# Nanobody mutations at the interface with a DUF1330 domain-containing protein

The target is a DUF1330 domain-containing protein from Alphaproteobacteria. Its binding site spans helices and β-strands, combining hydrophobic side chains with polar and charged ones. The binder is a nanobody (VHH), numbered sequentially along its chain. All structures and binding outcomes described here are computer predictions, not measurements.

Target sequence: MVMRISGFAGVVCAGLLSAACASVGDTAPVAASPAAETAPAYMLVLGQIHDRDAFMAGYASKLAPLYEKYGGTYLAVTGGPSVEILEGDYSAASVVIGKWKNMEAARAFWNSPEYAPLKAARIDNQWGDFDVILVQGLPEPD

Starting nanobody: QVQLVETGGGLVQPGGSLRLSCTASGFTISNFPNTWYRQAPGKQRELVAVINPGGGATNYTDSVRGRFTISRDNTKNMVYLQMNSLKPEDTAVYYCNVPFSDSWGQGTQVTVSS

In silico complex, binder last:
């Protein structure tokens, strides 16, 4: 049995261990990106509300504490008559644009244990159908 | 039933003031952004002011900034629009709205005329 230093990796398989060497020796230090943490994120919600009273009571009315907790604010919240179609075949009535401190904050909201039951209720009860798009914004000017 | 009722409009001279009120029933207005819109004759409806939930951060369209103030009374489930230094171009029907509403209320007429 031949023991090899290539087992730096420890034993992922029996008797071979080279996890560390090449990756450690050849990599530059990786620092967290401050620009990614400071760029805002935008959450675009496009779609249709099917049961407005239930959507309002069971879902939308419960979002404000979560927005406050996770750092979200509304930039646009419109429906029906307030949406102007300038080109194309968009016909869904609801447009929401939320601004978040950064991508991490938006993901924390989306994946939060507080949001999960609200999301499930909206989907399982078919209160509305939406495309939800998360986009990293440009850094804001000083 | 989700309902919003606008009141407080009237006839006023240029430079005057009015306070509009929006009474909500069937939901708690502090859980949503609350908005005022206006529609002048022959024009599309335009956003005037917004107050966000929570801390109540506000924003305004440029033509009214510094003259109009949106506010909220959570104990009365009401939103207000204080309109100062009124101009003829502020003449419109004013509507309050909640997000996701599919219809407008009756609104309240504001007329600024000498």
């Amino acid at each position: 049995m031949v023991m090899r230093i290539s087992g730096f990796a420890g034993v992922v398989c029996a008797g071979l261990l080279s996890a560390a060497c090449a990756s450690v020796g050849d990599t530059a230090p990786v620092a967290a990106s401050p620009a990614a943490e400071t760029a805002p994120a935008y959450m675009l919600v496009l779609g249709q509300i099917h049961d407005r009273d239930a959507f309002m009571a069971g879902y939308a009315s419960k979002l404000a504490p979560l927005y406050e907790k996770y750092g979200g604010t509304y930039l646009a919240v419109t429906g029906g008559p307030s949406v102007e179609i300038l080109e194309g075949d968009y016909s869904a009535a609801s447009v929401v644009i939320g601004k978040w401190k950064n991508m991490e904050a938006a993901r924390a909201f989306w994946n939060s244990p507080e949001y999960a039951p609200l999301k499930a209720a909206r989907i399982d009860n078919q209160w509305g159908d939406f495309d939800v798009i998360l986009v990293q914004g440009l850094p804001e000017p000083d | 039933q989700v309902q919003l009722v606008e009141t407080g409009g009237g006839l006023v001279q240029p430079g005057g003031s009015l306070r509009l009120s929006c009474t909500a029933s069937g939901f708690t207005i502090s859980n949503f952004p609350n908005t005022w819109y206006r529609q002048a004759p022959g024009k599309q409806r335009e956003l005037v002011a917004v107050i966000n939930p929570g801390g109540g951060a506000t924003n305004y369209t440029d033509s009214v900034r510094g003259r109009f103030t949106i506010s909220r009374d959570n104990t009365k489930n009401m939103v207000y629009l204080q309109m100062n230094s009124l101009k003829p171009e502020d003449t419109a029907v004013y509507y309050c709205n909640v997000p996701f509403s599919d219809s407008w209320g009756q609104g309240t007429q504001v007329t600024v005329s000498s």

Each mutant is made from the best design so far and compared with it. Every mutation is in the binder.

## D102Q

In the starting design, binder Asp102 in CDR3 forms a salt bridge with target Arg52. Replacing it with glutamine is expected to leave affinity about the same, and the mutation is not kept. Gln102 only grazes target Arg52 and Pro81, while binder Val2 gains contact with target Met56. The salt bridge appears dispensable, or the new contact offsets its loss.

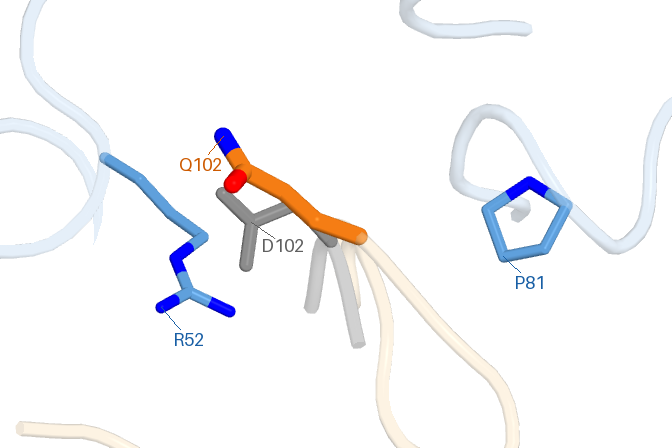
D102Q near target Arg52 and Pro81, with the old side chain in gray, the new one in orange and target residues in blue. Throughout, dashed lines are the polar contacts of just the one model drawn; a bond that most other predictions lack is treated as absent in the text.

## F32G and D102I

F32G removes a CDR1 ring that lies against target Met56, Ala60 and Ser61, and D102I removes the salt bridge to target Arg52. Together they are expected to reduce affinity, and both are dropped. The mutant has no reliably predicted binding position. Since glutamine is tolerated at 102, the lost ring is a plausible cause, but neither mutation is tested alone.

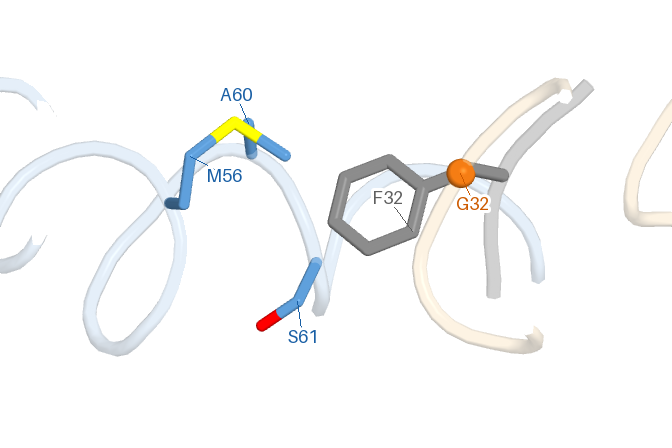
F32G beside target Met56, Ala60 and Ser61.

## S101P

Binder Ser101 in CDR3 makes only marginal contact with target Arg52. Proline here is expected to reduce affinity, so serine stays. The mutant cannot be placed on the target with confidence. Proline restricts the backbone and lacks an amide hydrogen, which may disturb the loop around neighboring Phe100.

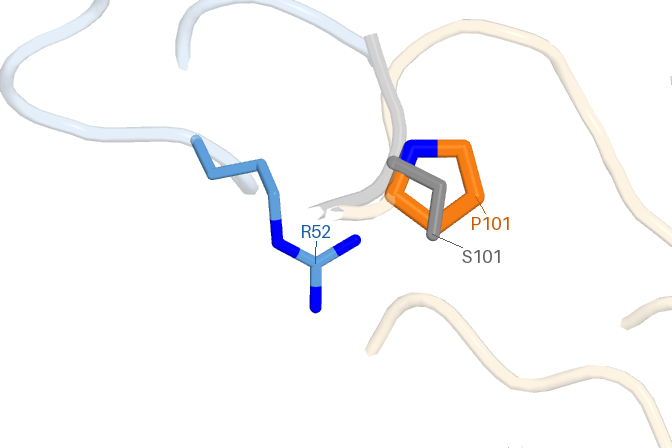
S101P near target Arg52.

## F100N

Binder Phe100 sits in a hydrophobic pocket formed by target Ile49, Phe55, Met56, Ala60, Val77 and Val96, and its backbone hydrogen-bonds to target Arg52. A reduction in affinity is expected with asparagine, which is discarded. No dependable binding geometry emerges, probably because a small polar amide can neither fill the pocket nor find good hydrogen-bond partners among its side chains.

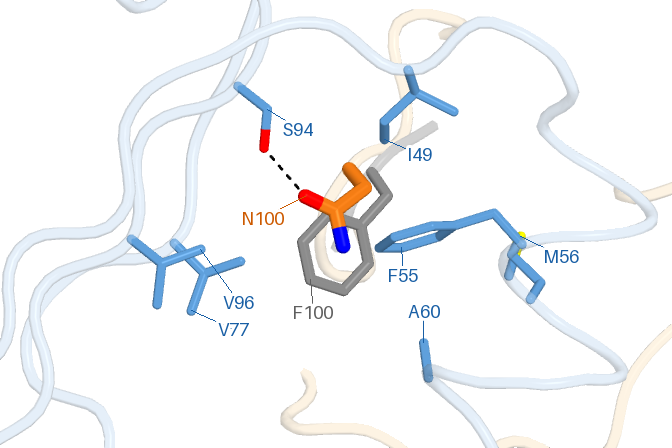
F100N among target Ile49, Phe55, Met56, Ala60, Val77, Ser94 and Val96.

## G54H and F100R

G54H adds a side chain in CDR2 where glycine brushes target Glu68, and F100R replaces the ring in the pocket. The pair is expected to reduce affinity and is not retained. How this mutant would sit on the target is uncertain. Burying a charge among hydrophobic residues is likely to be costly, although the histidine may also contribute.

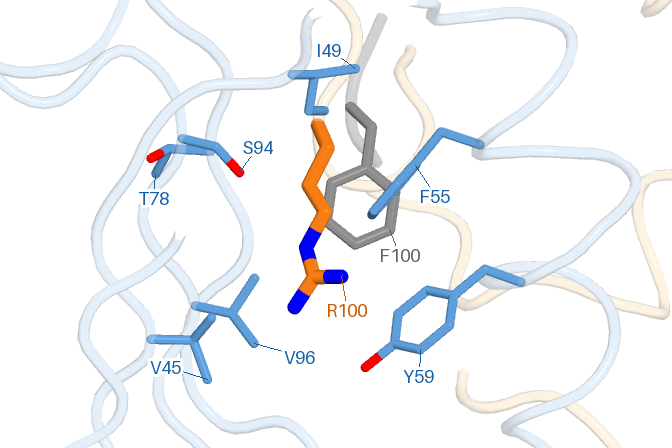
F100R with target Val45, Ile49, Phe55, Tyr59, Thr78, Ser94 and Val96.

## F32W and S101V

F32W enlarges the ring resting on target Met56, Ala60 and Ser61, while S101V replaces the serine at the edge of target Arg52. Reduced affinity is expected, and the starting design remains the best so far. The prediction yields no trustworthy complex. Tryptophan may crowd the helix, or β-branched valine may strain CDR3, but the two effects cannot be separated.

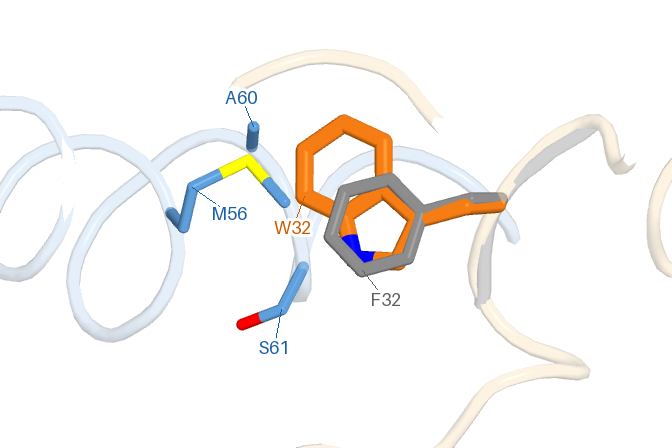
F32W, overlaid on the earlier design's pose, beside target Met56, Ala60 and Ser61.

## N52R

Binder Asn52 in CDR2 scarcely reaches target Tyr74. Arginine is expected to enhance affinity, making this mutant the best design so far. Binder Arg52 hydrogen-bonds to the backbone of target Tyr74, and binder Val2 gains contacts with target Asp53 and Met56, including a backbone hydrogen bond to Asp53. The longer side chain probably helps by bringing a hydrogen-bond donor within reach of a strand carbonyl.

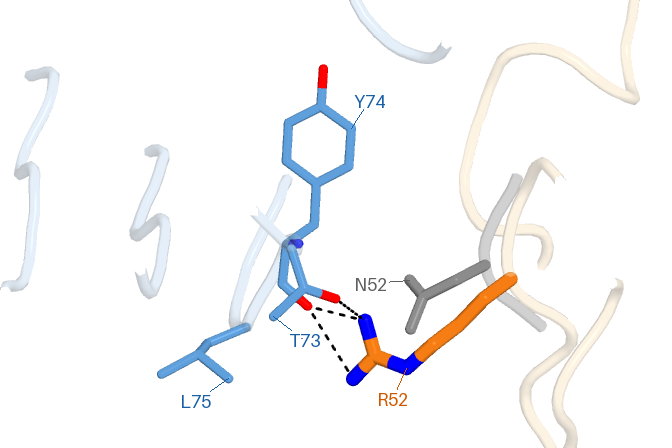
N52R beside target Thr73, Tyr74 and Leu75.

## R52T and V98I

R52T replaces the arginine bonded to the target Tyr74 backbone, and V98I enlarges a CDR3 residue that lightly contacts target Arg52 and Met56. This combination is expected to reduce affinity, so neither is adopted. Thr52 has no persistent target contact, Ile98 only skims target Arg52, and binder Val2 loses its contacts with target Asp53. Threonine is probably too short to reach the strand, though isoleucine may share responsibility.

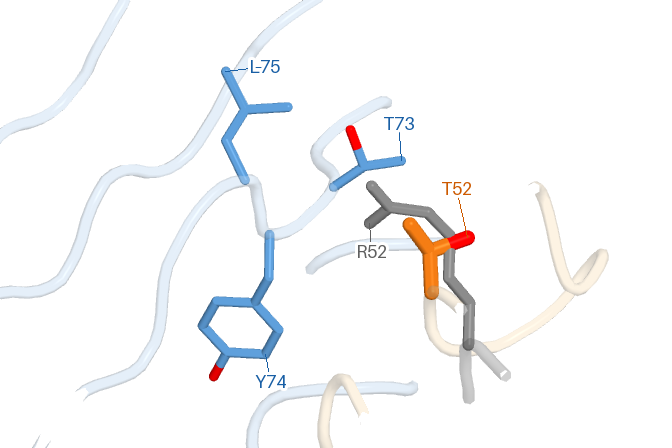
R52T near target Thr73, Tyr74 and Leu75.

## P99S

In the best design so far, binder Pro99 in CDR3 makes faint contact with target Met56 and Val77. With serine, little change in affinity is expected, and proline is retained. Ser99 rests against target Val77, and binder Gln1 meets target Asp53. Binder Phe100 and Asp102 recover their hydrogen bond and salt bridge to target Arg52, but Phe100 loses contact with target Ile49. These shifts may roughly cancel.

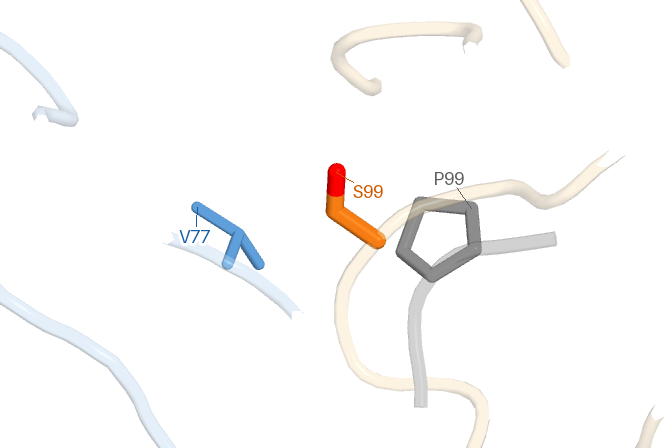
P99S beside target Val77.

## A57S

Binder Ala57 in CDR2 has no consistent contact with the target. Serine is expected to make no appreciable difference to affinity and is not carried forward. It also stays clear of the target, so its hydroxyl presumably has no partner there.

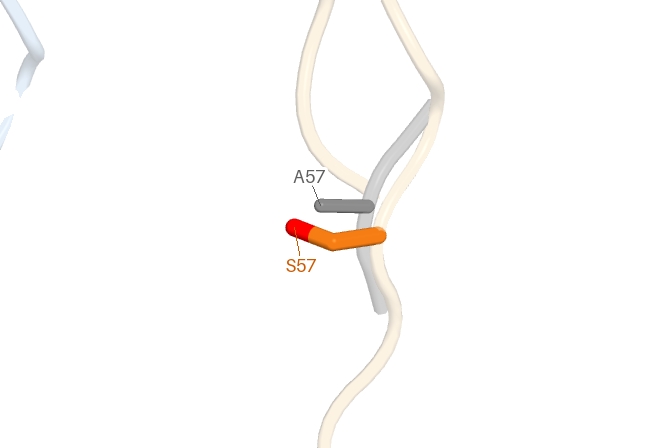
A57S, with no target residue close enough to be drawn.

## R52G

This mutation alone removes the binder side chain that hydrogen-bonds to the target Tyr74 backbone. It is expected to reduce affinity, and arginine stays. Gly52 makes no lasting target contact. Taken with asparagine and threonine, the result suggests that this position needs a donor long enough to reach the strand.

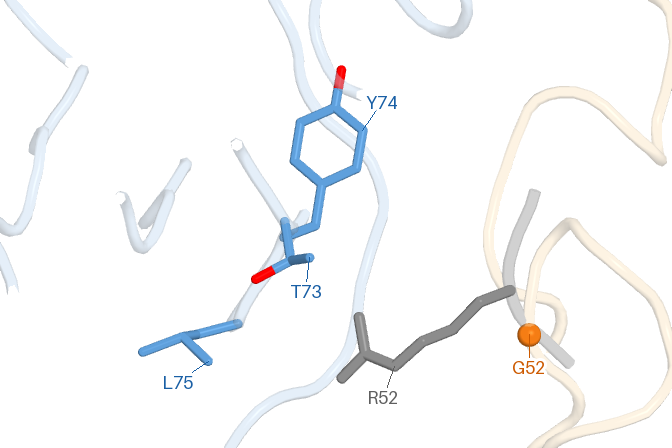
R52G near target Thr73, Tyr74 and Leu75.

## F100I

In the best design so far, binder Phe100 contacts target Ile49, Phe55, Ala60, Val77 and Val96. Isoleucine is expected to reduce affinity and is rejected. Ile100 touches only target Met56 and Val77. CDR3 finds other contacts, with Pro99 forming a backbone hydrogen bond to target Gly79, Asp102 touching that same glycine and Ser101 meeting target Met56, while binder Val2 leaves target Arg52. Hydrophobicity alone seems insufficient, as the pocket appears to need the size and shape of the ring.

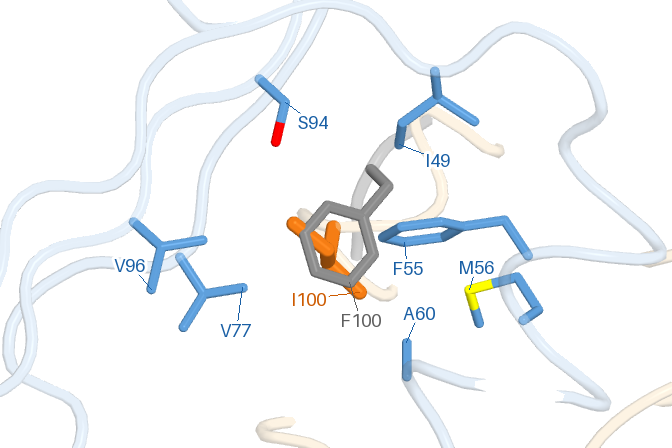
F100I among target Ile49, Phe55, Met56, Ala60, Val77, Ser94 and Val96.

## I29V and P33L

Both mutations lie in CDR1, where Ile29 has no regular target contact and Pro33 lies against target Tyr74 and Val77. Enhanced affinity is expected, and both join N52R in the best design so far. Val29 remains off the interface, and Leu33 only grazes target Tyr74. In CDR3, Phe100 regains its backbone hydrogen bond to target Arg52, Asp102 rests against that arginine, and Ser101 contacts target Met56. Binder Val2 loses contact with target Arg52 and Asp53. The benefit may be indirect, through a reseating of the loops, and cannot be assigned to either mutation.

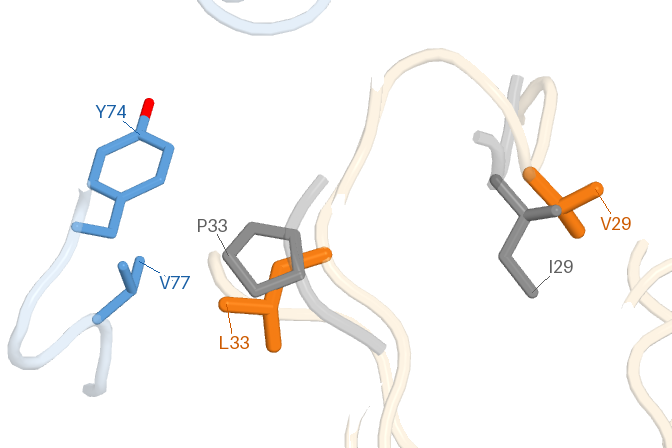
P33L and I29V, with target Tyr74 and Val77.

## N31D

Binder Asn31 in CDR1 lies against target Ser61. Aspartate, similar in size but negatively charged, is expected to enhance affinity and becomes part of the best design so far. Asp31 touches the same serine, so the contacts do not explain the gain.

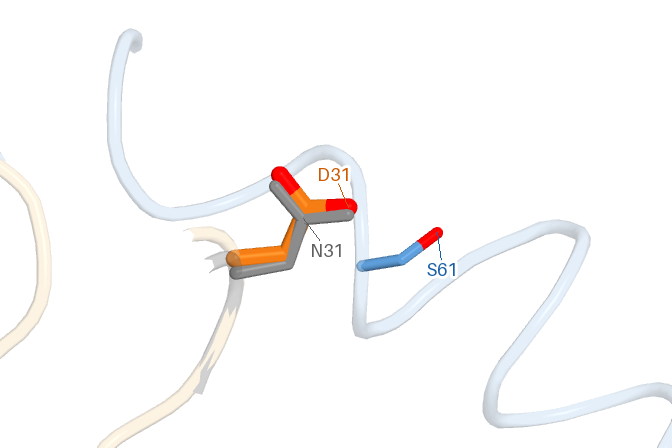
N31D beside target Ser61.

## D102N

Binder Asp102 now both rests against target Arg52 and forms a salt bridge with it. Affinity is expected to be essentially unchanged with asparagine, so aspartate stays. Asn102 keeps the contact without the salt bridge. As with glutamine, the result suggests that the charge adds little, perhaps because water competes for it.

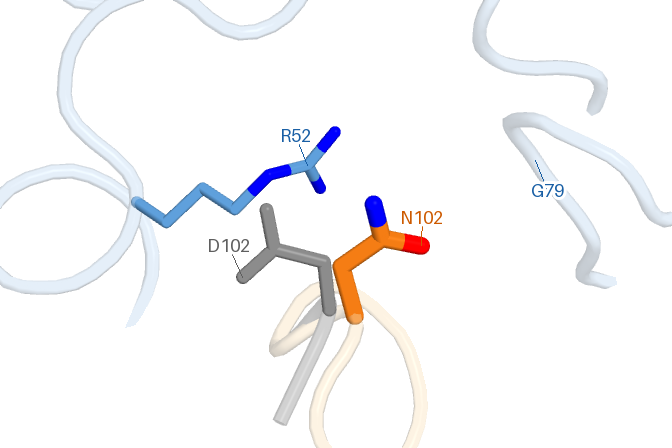
D102N with target Arg52 and Gly79.

## Final design

The best design overall carries I29V, N31D, P33L and N52R. It is expected to have greatly enhanced affinity relative to the start, and its interface is predicted with confidence.

Final nanobody: QVQLVETGGGLVQPGGSLRLSCTASGFTVSDFLNTWYRQAPGKQRELVAVIRPGGGATNYTDSVRGRFTISRDNTKNMVYLQMNSLKPEDTAVYYCNVPFSDSWGQGTQVTVSS

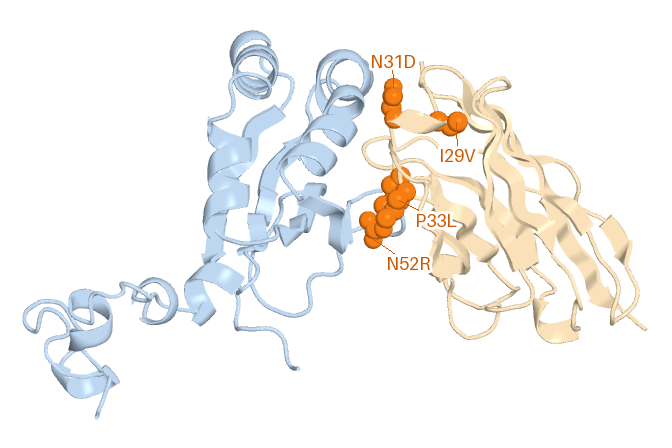
The final complex, with the target in pale blue, the binder in pale orange and side chains that differ from the start as orange spheres.

## What the target wants from a binder

The predictions favor phenylalanine at binder position 100, filling the pocket of target Ile49, Phe55, Met56, Ala60, Val77 and Val96. They also favor a long hydrogen-bond donor at binder position 52, where arginine in the final design bonds to target Thr73 and the Tyr74 backbone.

Binder Phe32 covers target Met56, Ala60 and Ser61 and is best retained, although its replacements are tested only alongside other mutations. Binder Val2, Phe27, Val98 and Ser101 add further contacts around target Met56. In CDR1, the predictions prefer aspartate at 31, and Val29 and Leu33 as a pair. Binder positions 57 and 99 tolerate serine, and 102 tolerates a neutral amide.

The predictions argue against polar or smaller aliphatic side chains at binder position 100, and probably charged ones too, as well as short side chains at 52 and proline at 101.